# Fitting a nanobody to an alanine-rich helical surface

Alanine gives a binder little to grip: a methyl group, with no side-chain charge or hydrogen bond. This site, on a DUF6292 domain-containing protein from Actinoplanes, consists largely of alanine-rich helices dotted with acidic residues. The problem is to cover that shallow nonpolar surface while accommodating its polar groups.

Target sequence: MTPWEYLRAVAEALEAAGVAVADWRADDDEGWIPFDRARPSAVTWDYDQAGLGWSAQTGWYLLLITSPGRRVSRPLPATATAEPSVVVAAVLDCR

Starting nanobody: QVQLQESGGGLVQPGGSLRLSCAASGRISSRNIASWFRQAPGKEREFVAVALFGGGKTFYADSVQGRFTVSRDDAKNTVYLQMNSLKPEDTAVYYCAIVVIISRFKSEVYWGQGTQVTVSA

Structure prediction before any mutation:
Amino acid sequence: MTPWEYLRAVAEALEAAGVAVADWRADDDEGWIPFDRARPSAVTWDYDQAGLGWSAQTGWYLLLITSPGRRVSRPLPATATAEPSVVVAAVLDCR
Amino acid sequence: QVQLQESGGGLVQPGGSLRLSCAASGRISSRNIASWFRQAPGKEREFVAVALFGGGKTFYADSVQGRFTVSRDDAKNTVYLQMNSLKPEDTAVYYCAIVVIISRFKSEVYWGQGTQVTVSA
């Protein structure tokens, strides 16, 4: 099972739980699921860009980016192998 | 493997109330996420409400916050959406969805067929 397939499973779970996502991307070590700001969503962020980062070594984190290029990274309580529902719960709790 | 059946929709006047039900056939893990979406004619389907495991945490779209309540009866394998203070803007087909986690790499999403809610004077 590849990191691509894992991020797809998380993205699908996010969508079905009402967290609007735009895409998913992964390589062997890292992944990214940007939120879709054009659709109604269970979570919104007062930032120019927002999404979930994934590291095979350290797990899931929230990445928030402002237009001056400033970024904030917030670790989520979800390990790199967490079930997709755990990741979804962490995202919903973190708003 | 899991079939969802929505019910409880209908025609109601503004200010009225409806309670939607979504019954799941077969056994599903108690660790699932249940949600409601709606789709009005000519619009994209939109999020309404979500309930995490056991009904512990719930979240709502801004447009329904304070008027709608999602709940679960795990003994009956059923998810509810209580809709109060209904407005014409709430007119839509309402769908329930359940996310079932199969493995760390796979989840399955089941959707109901939808139930029509019409809010009209």
């Amino acid at each position: 099972m590849t990191p691509w397939e894992y991020l797809r499973a998380v993205a699908e779970a996010l969508e079905a739980a009402g967290v609007a996502v735009a895409d998913w991307r992964a390589d062997d070590d890292e992944g990214w699921i940007p939120f879709d700001r054009a659709r109604p969503s269970a979570v919104t962020w007062d930032y120019d860009q927002a999404g979930l980062g994934w590291s095979a070594q350290t797990g899931w984190y929230l990445l928030l980016i402002t237009s001056p290029g400033r970024r904030v990274s917030r670790p989520l309580p979800a390990t790199a192998t967490a079930e997709p529902s755990v990741v979804v719960a962490a995202v919903l709790d973190c708003r | 493997q899991v079939q969802l059946q929505e019910s409880g929709g209908g025609l109601v006047q503004p200010g009225g109330s409806l309670r939607l039900s979504c019954a799941a056939s077969g056994r599903i893990s108690s660790r699932n996420i249940a949600s409601w979406f709606r789709q009005a004619p000519g619009k994209e389907r939109e999020f309404v409400a979500v309930a995490l495991f056991g009904g512990g945490k719930t979240f709502y779209a801004d447009s329904v916050q304070g008027r709608f309540t999602v709940s679960r009866d795990d003994a009956k394998n059923t998810v509810y959406l209580q809709m109060n203070s209904l407005k014409p803007e709430d007119t839509a087909v309402y769908y329930c969805a359940i996310v079932v986690i199969i493995s760390r790499f796979k989840s399955e999403v089941y959707w109901g067929q939808g139930t029509q809610v019409t809010v009209s004077a």

Numbering runs sequentially along each chain, without an antibody scheme. All structures and binding effects here are computed, and none is measured. Each round makes replacements in the template, the best binder so far, and they carry forward only if the variant becomes the new template.

## Round 1: R104G and F105Y

In the binder's CDR3 loop, Arg104 rests on target Tyr6 and Thr81, and Phe105 on Met1 and Tyr6. Computed binding hardly moves, so the template stays. Gly104 forms a backbone hydrogen bond to target Glu83, while Tyr105 touches Met1 and Thr81. The new contacts may simply offset those lost.

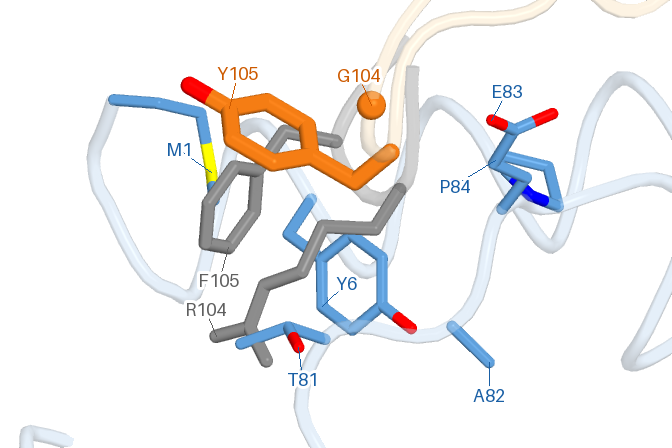
R104G and F105Y near target Met1, Tyr6, Thr81 and Glu83, with the old binder laid onto the new pose (old side chains gray, new orange, target blue). Here and below, any dashes link polar atoms that lie close in one sampled model; the description keeps to bonds found in a majority of the models.

## Round 2: S35K and S107T

Binder Ser35, in CDR1, hydrogen-bonds to the backbone of target Ala16, while Ser107, in CDR3, only grazes Ala9, Glu12 and Ala13. The variant comes out far behind in the prediction, with no reliable binding arrangement. A long, charged lysine may not fit where serine meets the helix, though this round cannot separate the replacements.

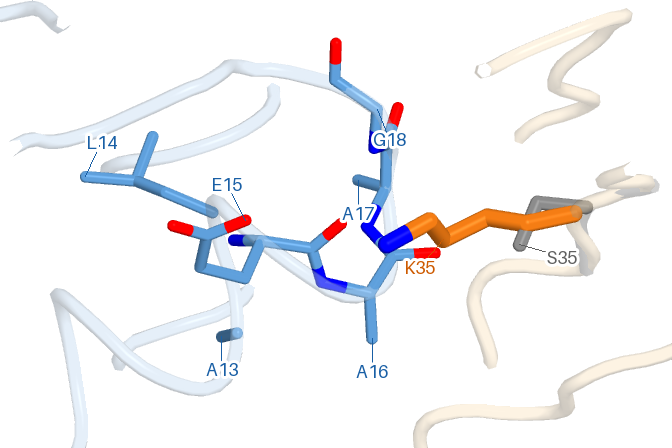
S35K laid onto the earlier design's pose, beside target Ala13, Ala16 and Ala17.

## Round 3: G54L and S107T

Binder Gly54, in CDR2, has no lasting contact, and Ser107 skims the target's Ala9 to Ala13 stretch. Computed binding goes up, making this the template. Leu54 reaches target Val86, while Thr107 lies against Ala9 and Pro84 and hydrogen-bonds to Glu12. Either could help by covering more nonpolar surface. Threonine's acceptance here points to Lys35 as the trouble in round 2.

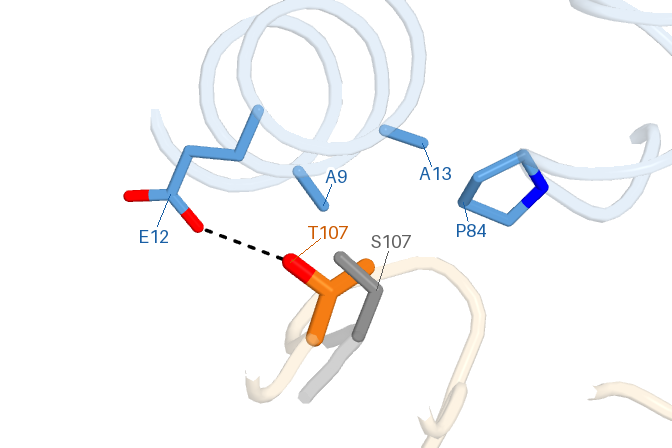
S107T with target Ala9, Glu12, Ala13 and Pro84.

## Round 4: S35G, F59Y and T107V

Binder Ser35 and Thr107 hydrogen-bond to target Ala16 and Glu12 respectively, and CDR2's Phe59 covers Leu92 and Asp93. The modelled interaction is about as strong as before, and the template stands. Both hydrogen bonds vanish, but Val107 keeps threonine's packing and Tyr59 adds a bond to target Asp93. Neither lost bond seems indispensable, although the new one may compensate.

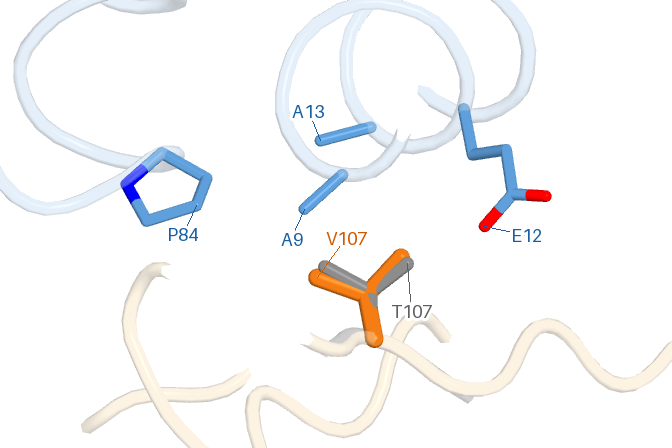
T107V with target Ala9, Glu12 and Pro84.

## Round 5: I101F and V109S

Within CDR3, binder Ile101 touches target Pro84 and Ser85, and Val109 touches Ala16. The pair is expected to reduce affinity. Phe101 additionally reaches target Ala13, but Ser109 makes no stable contact, and binder Val99 and Thr107 lose some packing. The ring may displace its neighbours, or serine may leave Ala16 less covered.

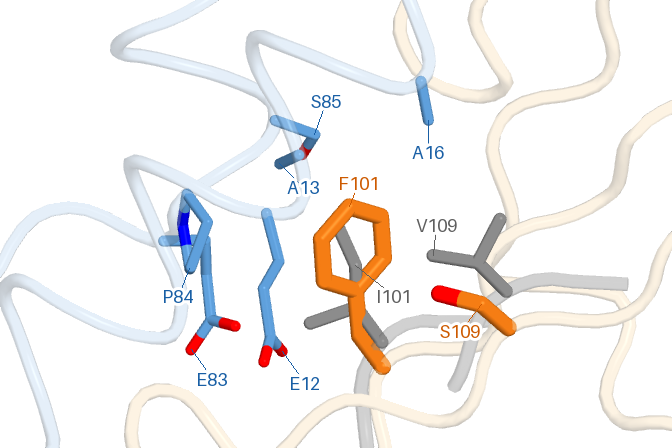
I101F and V109S with target Ala13, Ala16, Pro84 and Ser85.

## Round 6: G55V and F105Y

Binder Gly55, in CDR2, has no persistent contact, while Phe105 lies on target Met1, Glu5 and Tyr6. This variant comes out ahead in the prediction and becomes the template. Tyr105 keeps the same partners, Val55 meets target Val86, and binder Leu54 now touches Glu83 and Ser85. Improved CDR2 packing is plausible, but some contacts elsewhere disappear and neither replacement is tested alone.

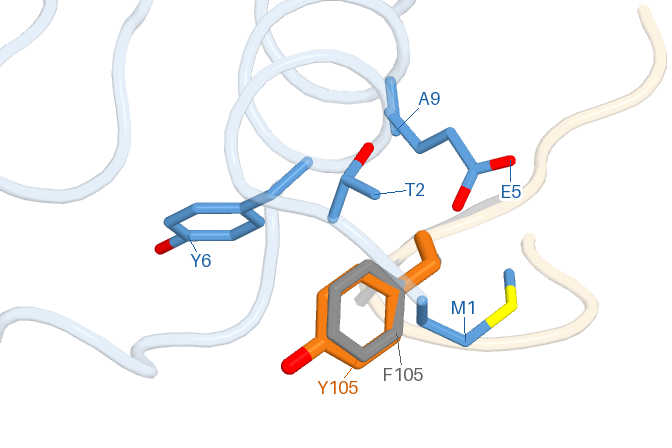
F105Y with target Met1, Glu5 and Tyr6.

## Round 7: L52Y and L54T

In CDR2, binder Leu52 sits on target Val88 and Ala89, and Leu54 on Glu83 and Ser85. The modelled interaction gets much weaker. Tyr52 hydrogen-bonds to the backbone of target Ser85 but leaves Val88, Thr54 holds no contact, and binder Val55 loses Val86. One hydrogen bond apparently cannot repay the disrupted aliphatic packing.

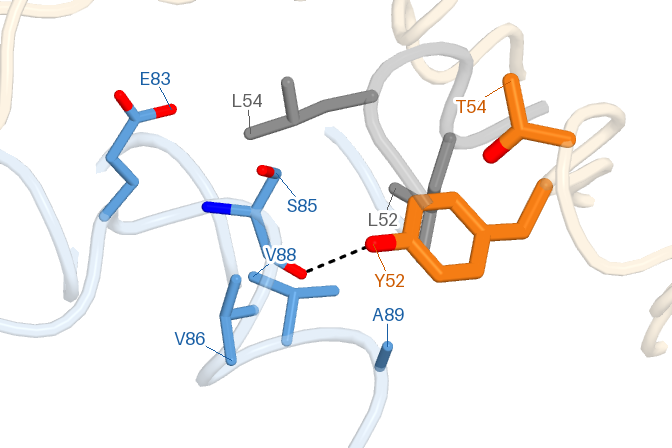
L52Y and L54T with target Glu83, Ser85, Val88 and Ala89.

## Round 8: F59R and T107H

Binder Phe59 spans target Ala89, Leu92 and Asp93, while Thr107 touches Ala9 and bonds to Glu12. Computed binding goes down sharply. Arg59 hydrogen-bonds to the backbone of target Ala42 and Leu92, but approaches the positively charged Arg95. His107 trades the Glu12 bond for one to the Ala9 backbone. Charge repulsion and the missing phenyl ring are likely costs, and histidine may add to them.

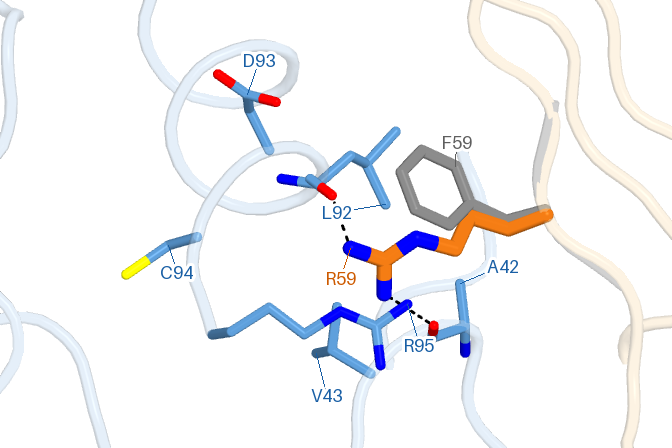
F59R near target Ala42, Leu92 and Arg95, with the old binder laid onto the new pose.

## Round 9: L52I and V99L

Binder Leu52 contacts target Val88 and Ala89, and Val99, in CDR3, contacts Ala16. These replacements are expected to enhance affinity, and they enter the template. Ile52 adds target Ser85 to its partners, and Leu99 bridges Ala13 and Ala16, although binder Val55 loses Val86. Modest reshaping probably fits these hydrocarbon side chains more closely to the helices.

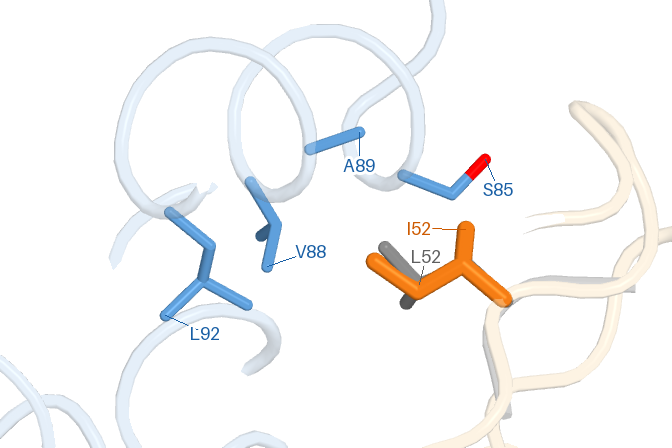
L52I with target Ser85, Val88 and Ala89.

## Round 10: S30D, N32D and V109M

Binder Ser30 and Asn32, in CDR1, have no regular target contact, and by now neither does Val109. The modelled interaction gets stronger, giving a new template. Met109 reaches target Ala16, which suggests that its length helps. Neither aspartate settles against the target, so contacts cannot explain any contribution they make.

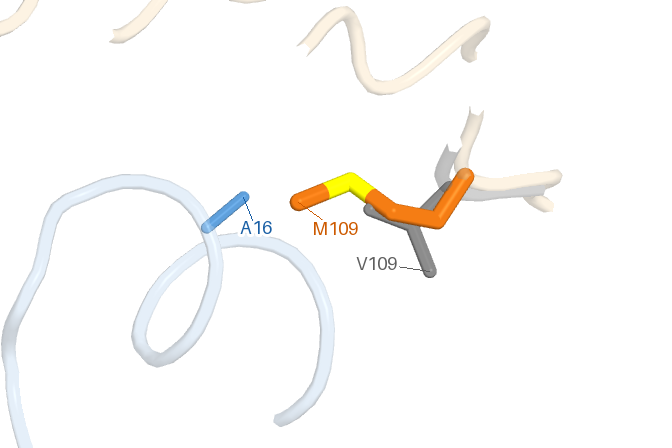
V109M with target Ala16.

## Round 11: S35E, R104S and K106L

Binder Ser35 bonds to target Ala16, Arg104 lies across Tyr6, Thr81 and Pro84, and CDR3's Lys106 just brushes Ala9. The variant falls far behind in the prediction, and no trustworthy complex emerges. Glu35 is the likeliest cause, since it puts bulk and charge where lysine was already suspect, and round 1 tolerated losing Arg104.

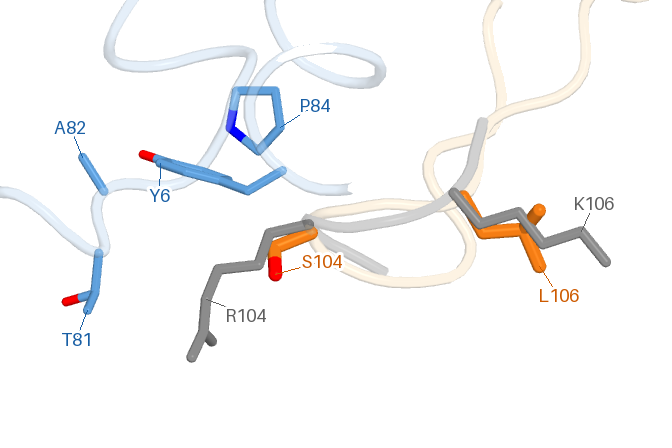
R104S and K106L with target Tyr6, Thr81 and Pro84.

## Round 12: I52L and R104G

Binder Ile52 covers target Ser85, Val88 and Ala89, and Arg104 covers Tyr6, Thr81 and Pro84. Predicted affinity is essentially unchanged, as is the template. Leu52 retains isoleucine's partners, while Gly104 only grazes target Glu5. Arginine again seems dispensable, and the similar fit of the two isomers hints that Leu99 mattered more in round 9.

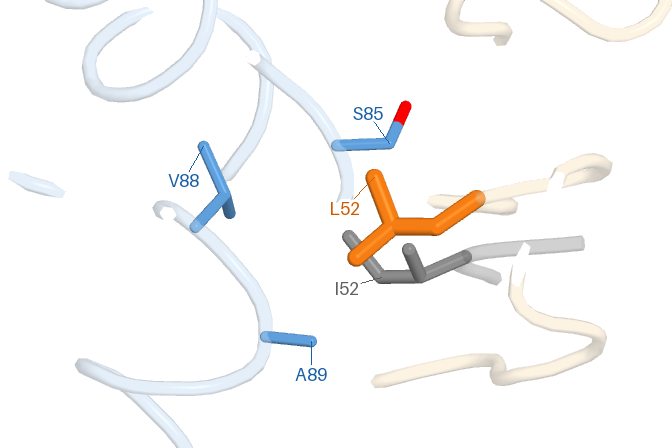
I52L with target Ser85, Val88 and Ala89.

## Round 13: S35Y and L54M

Binder Ser35 bonds to the backbone of target Ala16, and Leu54 touches Glu83 and Val86. Computed binding drops steeply. Met54 preserves leucine's contacts. Tyr35 lies on target Ala16 and Ala17 and bonds to the Ala13 backbone, while binder Ile33, Phe47 and Val50 each lose an alanine contact. The ring probably wedges the surfaces apart.

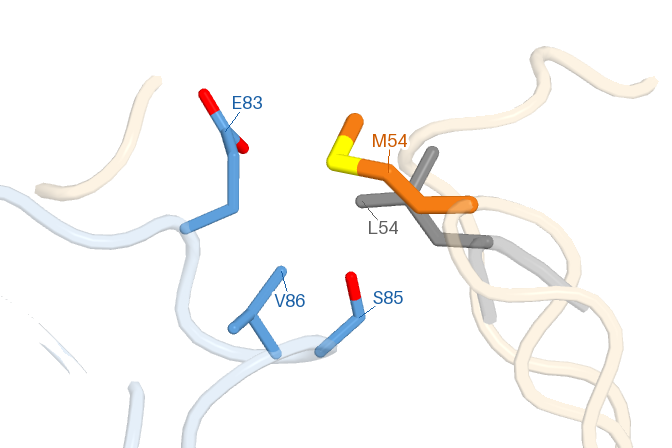
L54M with target Glu83, Ser85 and Val86.

## Round 14: Y105I and K106M

Binder Tyr105 lies over target Met1, Thr2, Glu5 and Tyr6, while Lys106 hardly reaches Ala9. The prediction comes out level, so the template remains. Ile105 keeps every partner but Thr2, Met106 stays marginal, and binder Arg104 gains a bond to the backbone of target Thr81. Position 105 apparently need not be aromatic.

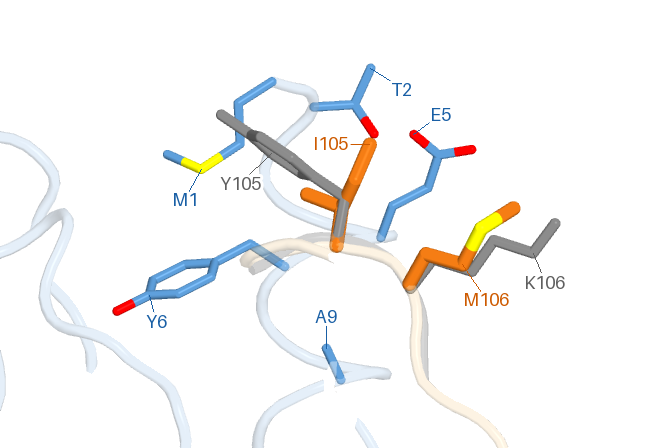
Y105I and K106M with target Met1, Glu5, Tyr6 and Ala9.

## Round 15: S35N and L54P

Binder Ser35 holds its bond to target Ala16, and Leu54 leans on Glu83 and Val86. A large reduction in affinity is expected. Asn35 keeps the backbone bond and presses against Ala16, whereas Pro54 touches only target Ser85. Even asparagine may be too large, or proline may distort CDR2 as well as giving up leucine's packing.

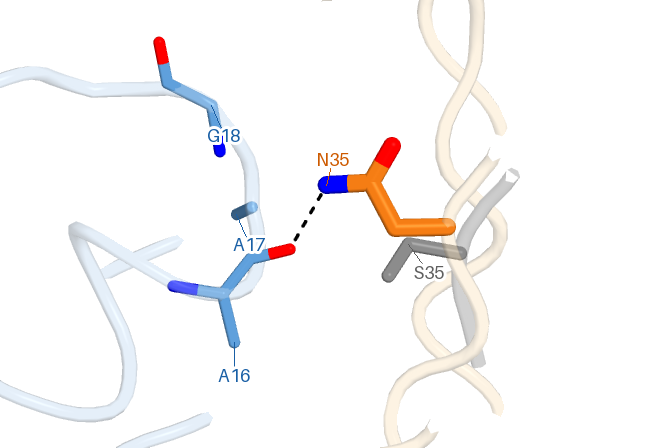
S35N with target Ala16, Ala17 and Gly18.

## Round 16: F59R and Y105R

Binder Phe59 rests on target Ala89, Leu92 and Asp93, and Tyr105 on Met1, Thr2, Glu5 and Tyr6. The modelled interaction gets far weaker. Arg105 retains most of tyrosine's contacts, while Arg59 again lands near target Arg95. Two large predicted losses with different accompanying replacements implicate Arg59, despite its backbone hydrogen bonds.

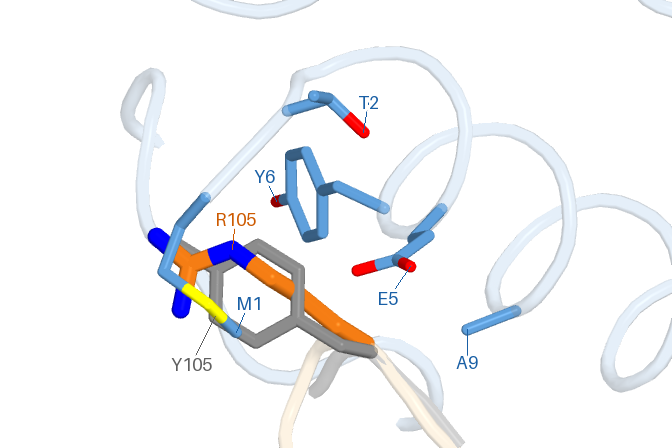
Y105R with target Met1, Thr2, Glu5 and Tyr6.

## Round 17: F59L and Y105T

Binder Phe59 covers target Ala89, Leu92 and Asp93, and Tyr105 covers the target's N-terminal end. Computed binding goes down. Leu59 touches target Leu92 and Arg95 but releases Ala89 and Asp93, while Thr105 keeps the partners that isoleucine had. Losing the broad ring at 59 seems the likelier cost, though threonine may contribute.

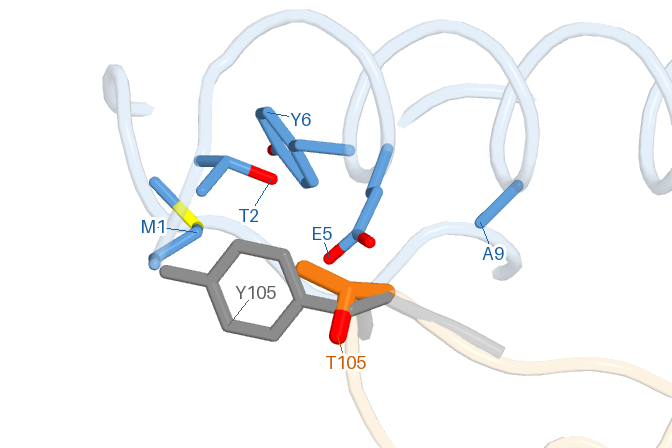
Y105T with target Met1, Glu5 and Tyr6.

## What this target wants from a binder

The best design overall is the round 10 template, carrying S30D, N32D, L52I, G54L, G55V, V99L, F105Y, S107T and V109M. It comes out far ahead of the start in the prediction, with a confidently modelled interface.

Final sequence: QVQLQESGGGLVQPGGSLRLSCAASGRISDRDIASWFRQAPGKEREFVAVAIFLVGKTFYADSVQGRFTVSRDDAKNTVYLQMNSLKPEDTAVYYCAILVIISRYKTEMYWGQGTQVTVSA

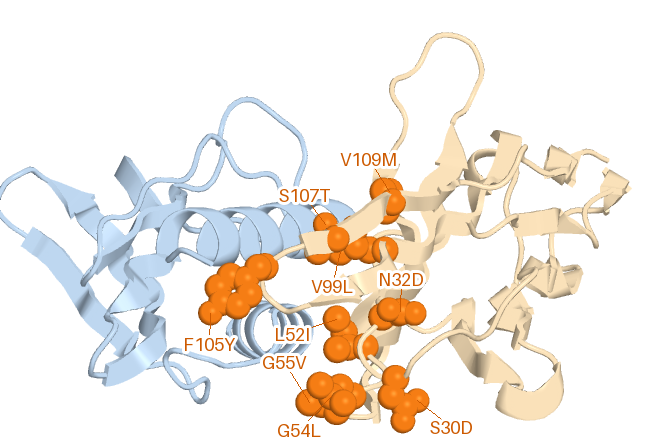
The whole final complex, with the target pale blue, the binder pale orange and side chains that differ from the start as orange spheres.

The predictions favor close nonpolar coverage of the helices. Binder Ile33, Phe37, Phe47, Val50, Leu99 and Met109 cover target Ala13, Ala16 and Ala17. Among these, position 35 appears to need a very small residue: serine bonds to the target backbone, and glycine is tolerated.

Along the target's Ser85 to Asp93 helix, the predictions favor leucine or isoleucine at binder position 52, leucine at 54, and phenylalanine or tyrosine at 59. Binder Ile101 covers target Pro84, and threonine or valine at 107 suits Ala9. Salt bridges from binder Arg31 to target Glu83 and from Lys57 to Asp93 complete the model, though neither is tested. Binder positions 104 to 106 look more permissive.

The predictions argue against anything larger than serine at binder position 35, arginine at 59 beside target Arg95, and giving up well-fitted packing for an extra hydrogen bond. Because the replacements come in groups, each of these preferences remains an inference.